Designing a helical minibinder against the UPF0235 protein GX133_08670

The target was the UPF0235 protein GX133_08670 from Syntrophomonadaceae, or possibly one domain of it.

Target sequence: MLKLSKSAGGVRLEVKVQPRSSRNQIVGEQNGALKIRLTAPPVDGEANAALICFLPSRLRIPRQKIHLVKGDTSRQKIVEIDGLDPDQLLARLDLKPSL

Starting binder, a helical design of 75 residues: SRAERNRRGLREYKARANRAEAAFERRAAGSDMSNDDLHDLLMDGLDDAQDDYIGNPLVERDLDRRHAAVKRRYQ

Computed backbone of the complex, before any changes:
Amino acid sequence: MLKLSKSAGGVRLEVKVQPRSSRNQIVGEQNGALKIRLTAPPVDGEANAALICFLPSRLRIPRQKIHLVKGDTSRQKIVEIDGLDPDQLLARLDLKPSL
Amino acid sequence: SRAERNRRGLREYKARANRAEAAFERRAAGSDMSNDDLHDLLMDGLDDAQDDYIGNPLVERDLDRRHAAVKRRYQ
């Protein structure tokens, strides 16, 4: 089940990145985190830029609304999305709401 | 020592990598997944095996070899 926390302006989620993949892809939930494959190499600047470009595009939100909170140099990252609550995020990801 | 820690880390990582490859072979057997999907699945398991051993040069070298083998297998 995707672990989400509500923040004052939106929602935070954990993201696990797999770089050097064959395509950019939201895989789904894995151990509470959103698993995302990126074609970008595992150089932190390139993978981070690819994430900040791909995820908001897939969620159909402006890039200004997504922020990398933690994990600049790690495959395990925390992102915050302004202007969404947890159920809205799950709906955009086509995932079931938390129980 | 650093050399001892690196050798221990390599052994632990290899056990995790070998388990990931075995699990992959079981899942891939008889599947209709594409080569791209199989490539990405196996790479994911290998990258996960490395997660606790970042910075260990022996682990980096072994993972590079396994990555190259995955690429050759599913090119």
């Amino acid at each position: 089940m995707l672990k989400l926390s509500k923040s004052a302006g939106g929602v935070r989620l954990e993201v696990k990145v797999q770089p050097r993949s064959s395509r950019n892809q939201i895989v789904g939930e894995q151990n509470g985190a959103l698993k995302i494959r990126l074609t970008a190499p595992p150089v932190d600047g390139e993978a981070n830029a690819a994430l900040i470009c791909f995820l908001p595009s897939r969620l159909r939100i402006p890039r200004q609304k997504i922020h990398l909170v933690k994990g600049d140099t790690s495959r395990q990252k925390i992102v915050e999305i302004d202007g969404l609550d947890p159920d809205q995020l799950l709906a955009r990801l086509d995932l079931k709401p938390s129980l | 020592s650093r050399a001892e820690r690196n050798r221990r880390g390599l052994r632990e990582y290899k056990a995790r990598a070998n388990r990931a490859e075995a699990a992959f072979e079981r899942r891939a057997a008889g599947s209709d997944m594409s080569n791209d999907d199989l490539h990405d699945l196996l790479m994911d398991g290998l990258d996960d095996a490395q997660d606790d051993y970042i910075g260990n040069p022996l682990v980096e070298r072994d993972l590079d070899r396994r990555h190259a083998a995955v690429k050759r297998r599913y090119q």

The site on the target was polar and rich in positive charge. Its strands supplied Lys16, Gln18, Gln25, Lys35 and Arg37, and its loops supplied Pro19, Arg20, Ser21, Ser22, Arg23, Thr39, Val43, Thr73 and Arg75.

The starting binder faced this surface with a row of aspartates on helix 2. Its Asp36 and Asp40 lay against target Ser22, and its Asp47 against target Arg75. Salt bridges joined binder Asp37 to target Arg23, binder Asp44 to target Lys35, and binder Asp48 and Asp51 to target Lys16 and Arg75.

Each round altered the best binder so far, called the working design. All structures and binding effects described here were computed predictions, not experimental findings.

1. Judged against the starting binder, replacing glutamine 50 with glutamate on helix 2 conferred essentially no change in predicted binding. The glutamine had made no lasting contact, whereas the glutamate formed a salt bridge with target Arg75. Binder Asp48 lost its own bridge to that arginine, so one carboxylate may simply have stood in for another. The replacement was not kept.

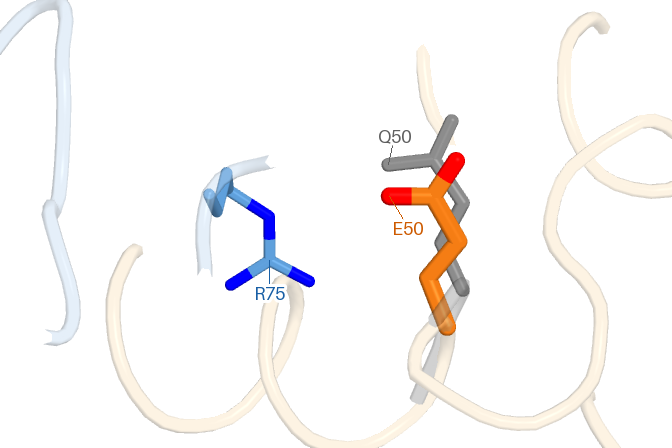
Glutamine 50 to glutamate near target Arg75, with the old side chain in gray, the new one in orange and the target in blue. The close-ups each come from a single predicted structure, whose polar contacts are dashed; some don't hold up in repeat predictions, and the text doesn't count them.

2. According to the model, changing aspartate 44 to proline on helix 2 likely diminished binding. The aspartate had rested against target Gln18 and paired with target Lys35, but the variant could not be placed reliably on the target. Proline removes the charge and lacks the backbone NH that a helix uses for hydrogen bonding, and either could have mattered. Asp44 stayed.

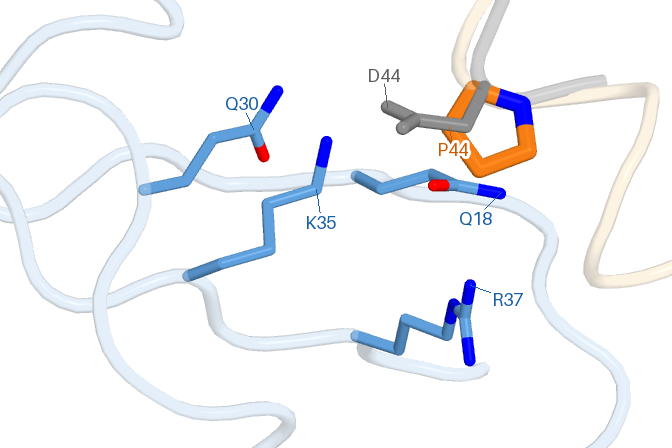
Aspartate 44 to proline, overlaid on the earlier design's pose, with target Gln18, Gln30, Lys35 and Arg37.

3. Three replacements came together: aspartate 37 to glutamate and aspartate 47 to tyrosine on helix 2, and histidine 67 to tyrosine on helix 3. Relative to the working design, they made the predicted interaction much stronger. Where Asp47 had met only target Arg75, Tyr47 also spread over target Gln18, Pro19 and Arg20. Binder Tyr67 settled against target Arg20, which the histidine had only grazed, while Glu37 gave up the bridge to target Arg23. Elsewhere, binder His39 gained a hydrogen bond to the backbone of target Arg20 and contact with target Ser21, and binder Asp44 paired with target Arg37. Closer enclosure of the target's Arg20 loop plausibly helped, though this round alone could not apportion credit. All three were carried forward.

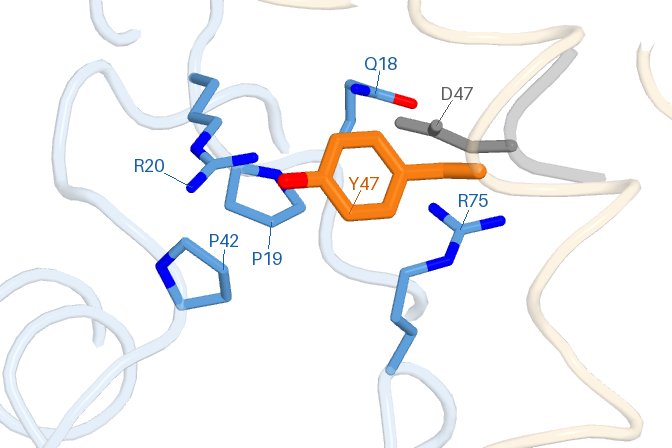
Aspartate 47 to tyrosine, with target Gln18, Pro19, Arg20, Pro42 and Arg75.

4. With the new working design as the baseline, returning tyrosine 67 to histidine sharply lowered computed affinity. The histidine still lay against target Arg20 and even hydrogen-bonded to it, but binder His39 lost its bond to that residue's backbone. This reversal isolated Tyr67 as a contributor to the previous gain, perhaps because its ring held the arginine in a position that suited His39. The tyrosine was retained.

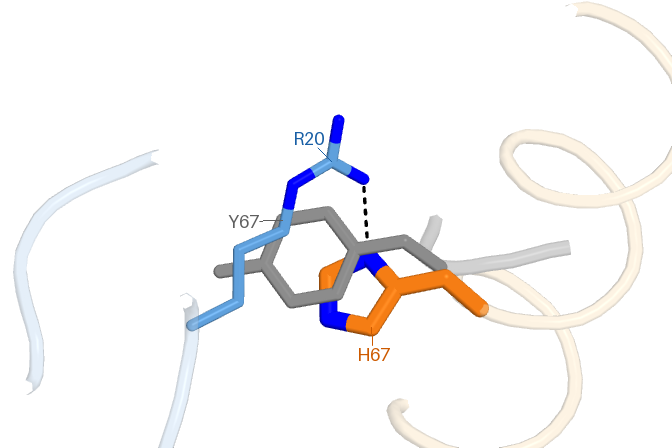
Tyrosine 67 to histidine beside target Arg20.

5. The binder with tyrosine 47 changed to lysine was predicted to underperform the working design by a wide margin. The lysine still touched target Pro19 and made a backbone hydrogen bond with target Arg75, but no longer covered target Gln18 or Arg20. Binder His39 lost its hold on target Arg20 and Ser21, and binder Asp64 lost a salt bridge to the same arginine. A positive side chain was probably unwelcome among the target's arginines, and it was dropped.

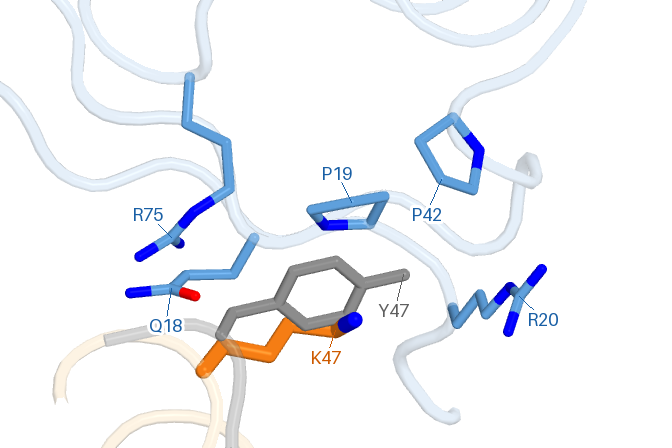
Tyrosine 47 to lysine, with target Gln18, Pro19, Arg20, Pro42 and Arg75.

6. Introduced together into the working design, histidine 39 to tyrosine on helix 2, tyrosine 47 to aspartate and tyrosine 67 to histidine produced a large loss in modelled binding. Tyr39 kept the bond to the backbone of target Arg20 but not the contact with target Ser21. Asp47 offered only a backbone hydrogen bond with target Arg75 in place of the ring's broad coverage, and His67 made no persistent contact. Binder Asp44 switched from target Arg37 to Arg75, and the Asp64 bridge disappeared. Since His67 had been costly alone, the share of the other replacements was unclear. None was kept.

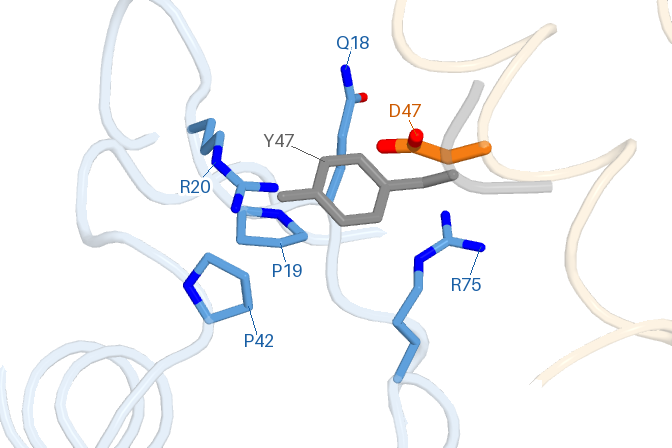
Tyrosine 47 to aspartate, with target Gln18, Pro19, Arg20, Pro42 and Arg75.

7. Judged against the working design, tyrosine 67 to tryptophan conferred greatly diminished predicted binding. The indole leaned on target Arg20 as the tyrosine had, yet binder His39 let go of target Arg20 and Ser21. With both a smaller and a larger ring faring poorly, the position seemed to need tyrosine's particular shape, and Tyr67 remained.

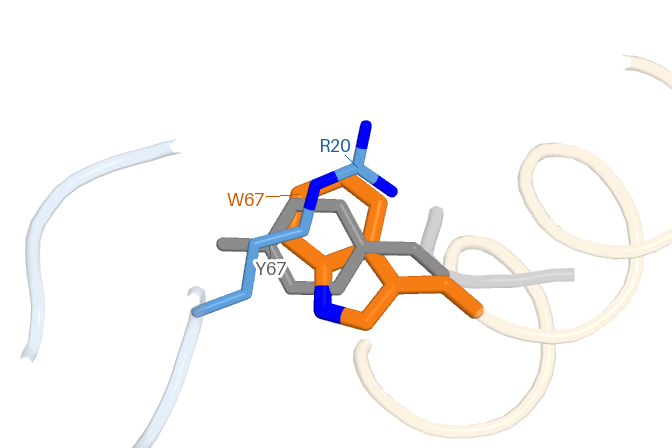
Tyrosine 67 to tryptophan beside target Arg20.

8. By the model's account, leucine 63 to phenylalanine on helix 3 likely diminished binding a great deal. Either side chain merely brushed target Arg20, so direct contact did not explain the result. However, binder His39 lost its contacts with target Arg20 and Ser21, and binder Asp64 lost its bridge, suggesting that the bulkier ring disturbed its surroundings. Leucine was kept.

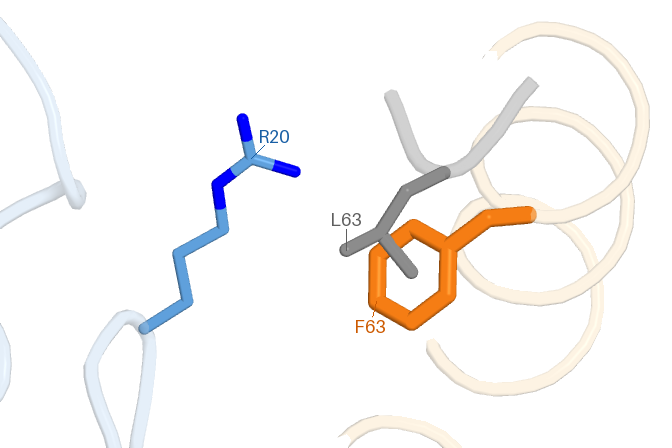
Leucine 63 to phenylalanine near target Arg20.

9. Relative to the working design, tyrosine 47 to asparagine made the modelled interaction stronger. The asparagine stayed against target Pro19 and Arg75, and added hydrogen bonds to target Gln18, Arg20 and the backbone of Pro19. A small neutral amide can both donate and accept hydrogen bonds, which probably suited this polar spot better than a ring. Binder Gln50 and Leu63 also engaged target Arg20, although the bridges from binder Asp51 to target Lys16 and from binder Asp64 to target Arg20 were lost. This became the working design.

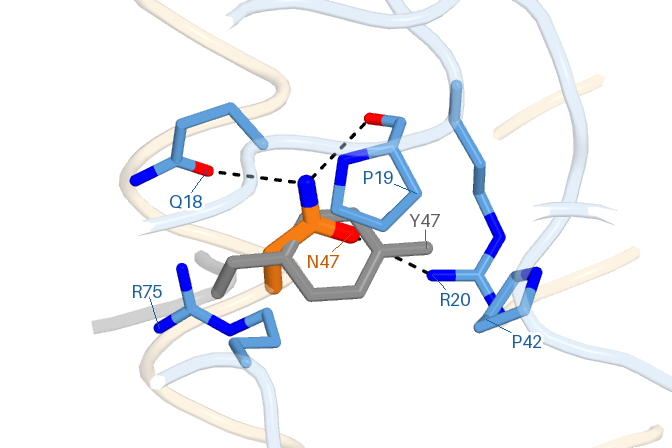
Tyrosine 47 to asparagine, with target Gln18, Pro19, Arg20, Pro42 and Arg75.

10. Against that baseline, methionine 43 to glutamine on helix 2 lowered predicted affinity substantially. Both side chains lay along target Arg20, but with glutamine, binder His39 and Asn47 lost their hydrogen bonds to that residue. New contacts with target Lys16, Gln18 and Arg75 did not compensate. The nonpolar methionine may have given the arginine's aliphatic stem better support, and it stayed.

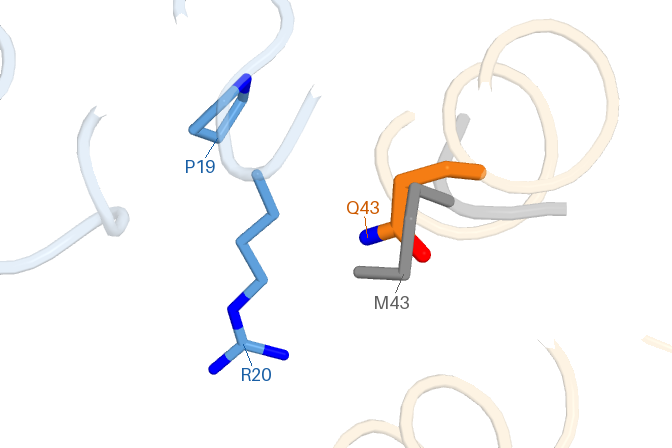
Methionine 43 to glutamine, with target Pro19 and Arg20.

11. The binder with glutamine 50 changed to glutamate was expected to outbind the working design. A hydrogen bond to target Arg20 gave way to salt bridges with target Arg20 and Arg75. Binder Asn47 and Asp48 lost contact with target Arg75 while binder Ile54 gained it. Binder Asp48 also bonded to target Gln18, and binder Asp51 recovered target Lys16. The same replacement had been neutral in round 1, when it reached only Arg75, so the intervening changes had presumably brought Arg20 within range. Glu50 was carried forward.

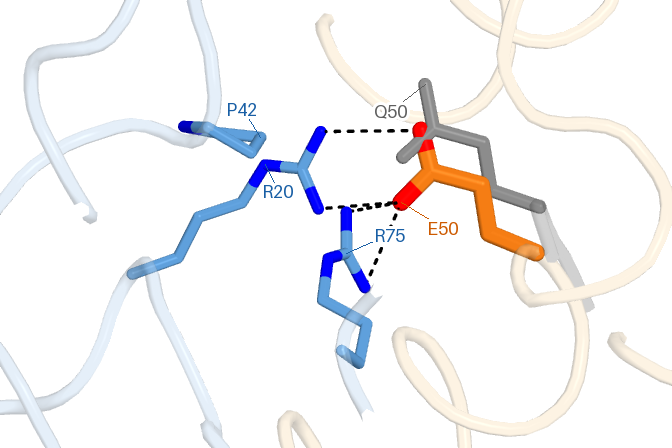
Glutamine 50 to glutamate, with target Arg20, Pro42 and Arg75.

12. Introduced into this working design, aspartate 48 to leucine on helix 2 produced a large loss in computed binding. The aspartate had paired with target Lys16 and hydrogen-bonded to target Gln18, whereas leucine, which can do neither, found no steady partner. Binder Asp40 gained a bridge to target Arg37 but lost its close fit against target Ser21 and Ser22. The missing carboxylate was the likely cause, and Asp48 was retained.

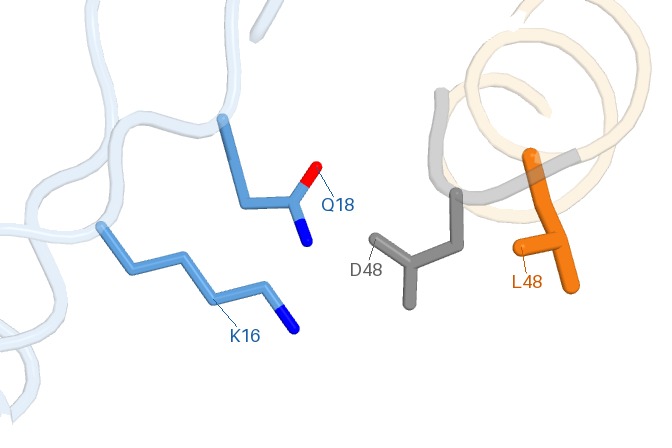
Aspartate 48 to leucine, with target Lys16 and Gln18.

13. Judged against the working design, the combination of aspartate 36 to tyrosine, histidine 39 to glutamate and glutamate 50 to aspartate, all on helix 2, conferred much weaker predicted binding. Previously Asp36 had touched target Ser22, His39 had held target Arg20 through Ser22, and Glu50 had bridged target Arg20 and Arg75. No dependable complex emerged for the variant, so its contacts could not be read and no single replacement could be blamed. All were discarded.

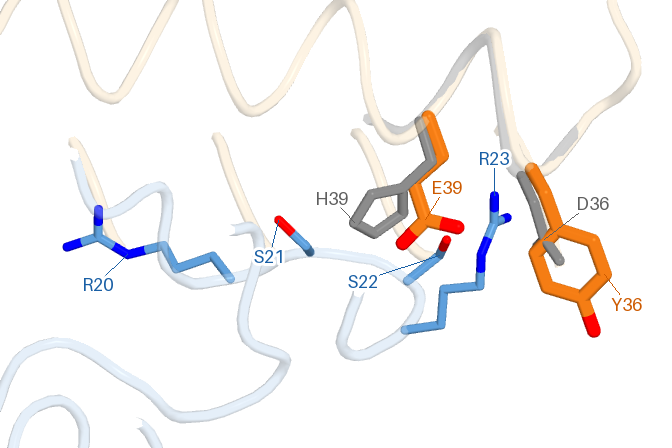
Histidine 39 to glutamate and aspartate 36 to tyrosine, overlaid on the earlier design's pose, with target Arg20, Ser21, Ser22 and Arg23.

14. The model indicated that aspartate 48 to tyrosine likely diminished binding severely. Like leucine, tyrosine forfeited the links to target Lys16 and Gln18 and made none of its own. New contacts elsewhere, including binder Asp36 with target Arg23 and binder Glu60 with target Val43, were not enough. This strengthened the inference that position 48 needed an acid, and the aspartate stayed.

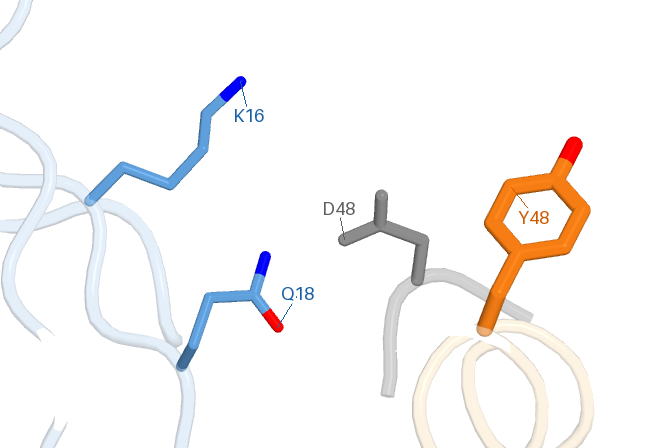
Aspartate 48 to tyrosine, with target Lys16 and Gln18.

15. With the working design as the baseline, asparagine 47 to glutamate lowered expected affinity steeply. The glutamate formed salt bridges with target Arg20 and Arg75, but only rested against target Gln18 and Pro19, where the amide had made hydrogen bonds. Binder Asp48 also lost its bond to target Gln18, and binder Ile54 left target Arg75. Well-placed hydrogen bonds apparently mattered more here than complementary charge. Asn47 was kept.

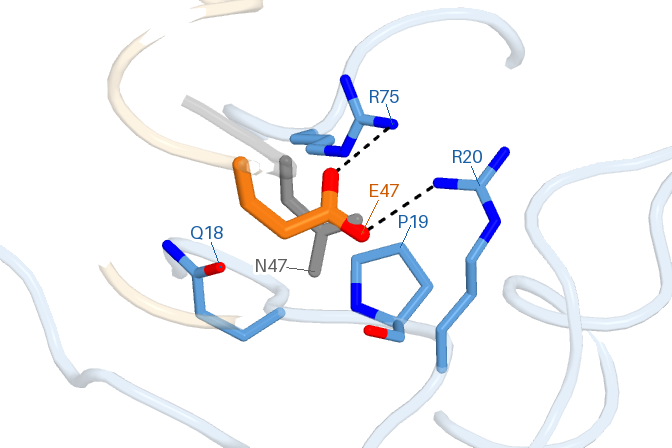
Asparagine 47 to glutamate, with target Gln18, Pro19, Arg20 and Arg75.

16. The binder with histidine 39 changed to serine was predicted to fall far short of the working design. The histidine had bonded to the backbone of target Arg20 and lain against target Ser21 and Ser22. Serine, probably too short to reach, made no stable contact. The binder shifted on the target, and its Asn47 and Glu50 lost their polar links to target Arg20. His39 remained.

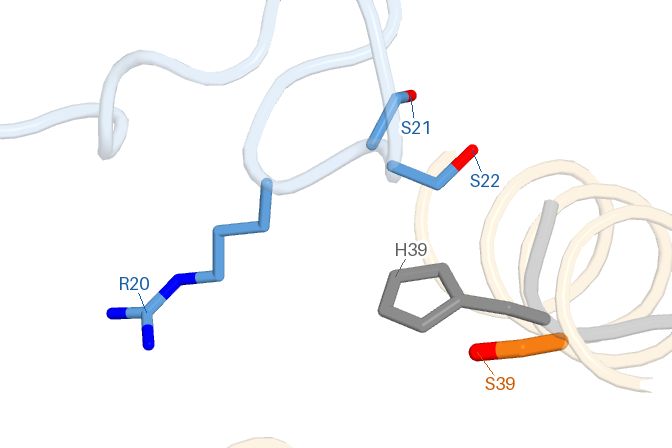
Histidine 39 to serine, with target Arg20, Ser21 and Ser22.

The best design overall came from round 11. Compared with the start, it carried aspartate 37 to glutamate, aspartate 47 to asparagine, glutamine 50 to glutamate and histidine 67 to tyrosine. Its predicted binding was far better, and its interface was modelled with confidence.

Final sequence: SRAERNRRGLREYKARANRAEAAFERRAAGSDMSNDELHDLLMDGLNDAEDDYIGNPLVERDLDRRYAAVKRRYQ

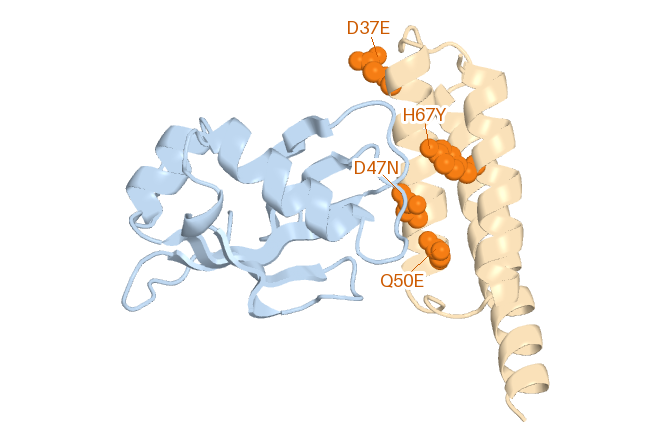
The whole final complex, with the target in pale blue, the binder in pale orange and the side chains that differ from the start as orange spheres.

For this target, the predictions favored an acidic helix that also enclosed target Arg20. On the binder, Asp40 met target Ser21 and Ser22, Asp44 paired with target Lys35 and Arg37, Asp48 with target Lys16, and Asp51 with target Lys16 and Arg75. Around target Arg20, the preferred binder residues were histidine at 39 to reach the loop backbone, nonpolar methionine at 43, a small neutral amide at 47, leucine at 63 and tyrosine at 67. Glutamate at 50 helped when it could reach both target Arg20 and Arg75, while binder Glu37 was never tested alone.

The predictions disfavored proline at binder position 44, a charge of either sign at 47, leucine or tyrosine in place of the acid at 48, a short side chain at 39, a polar amide at 43, and bulkier rings at 63 or 67. Above all, they favored preserving the bond from binder His39 to the backbone of target Arg20, whose loss repeatedly accompanied much weaker modelled binding.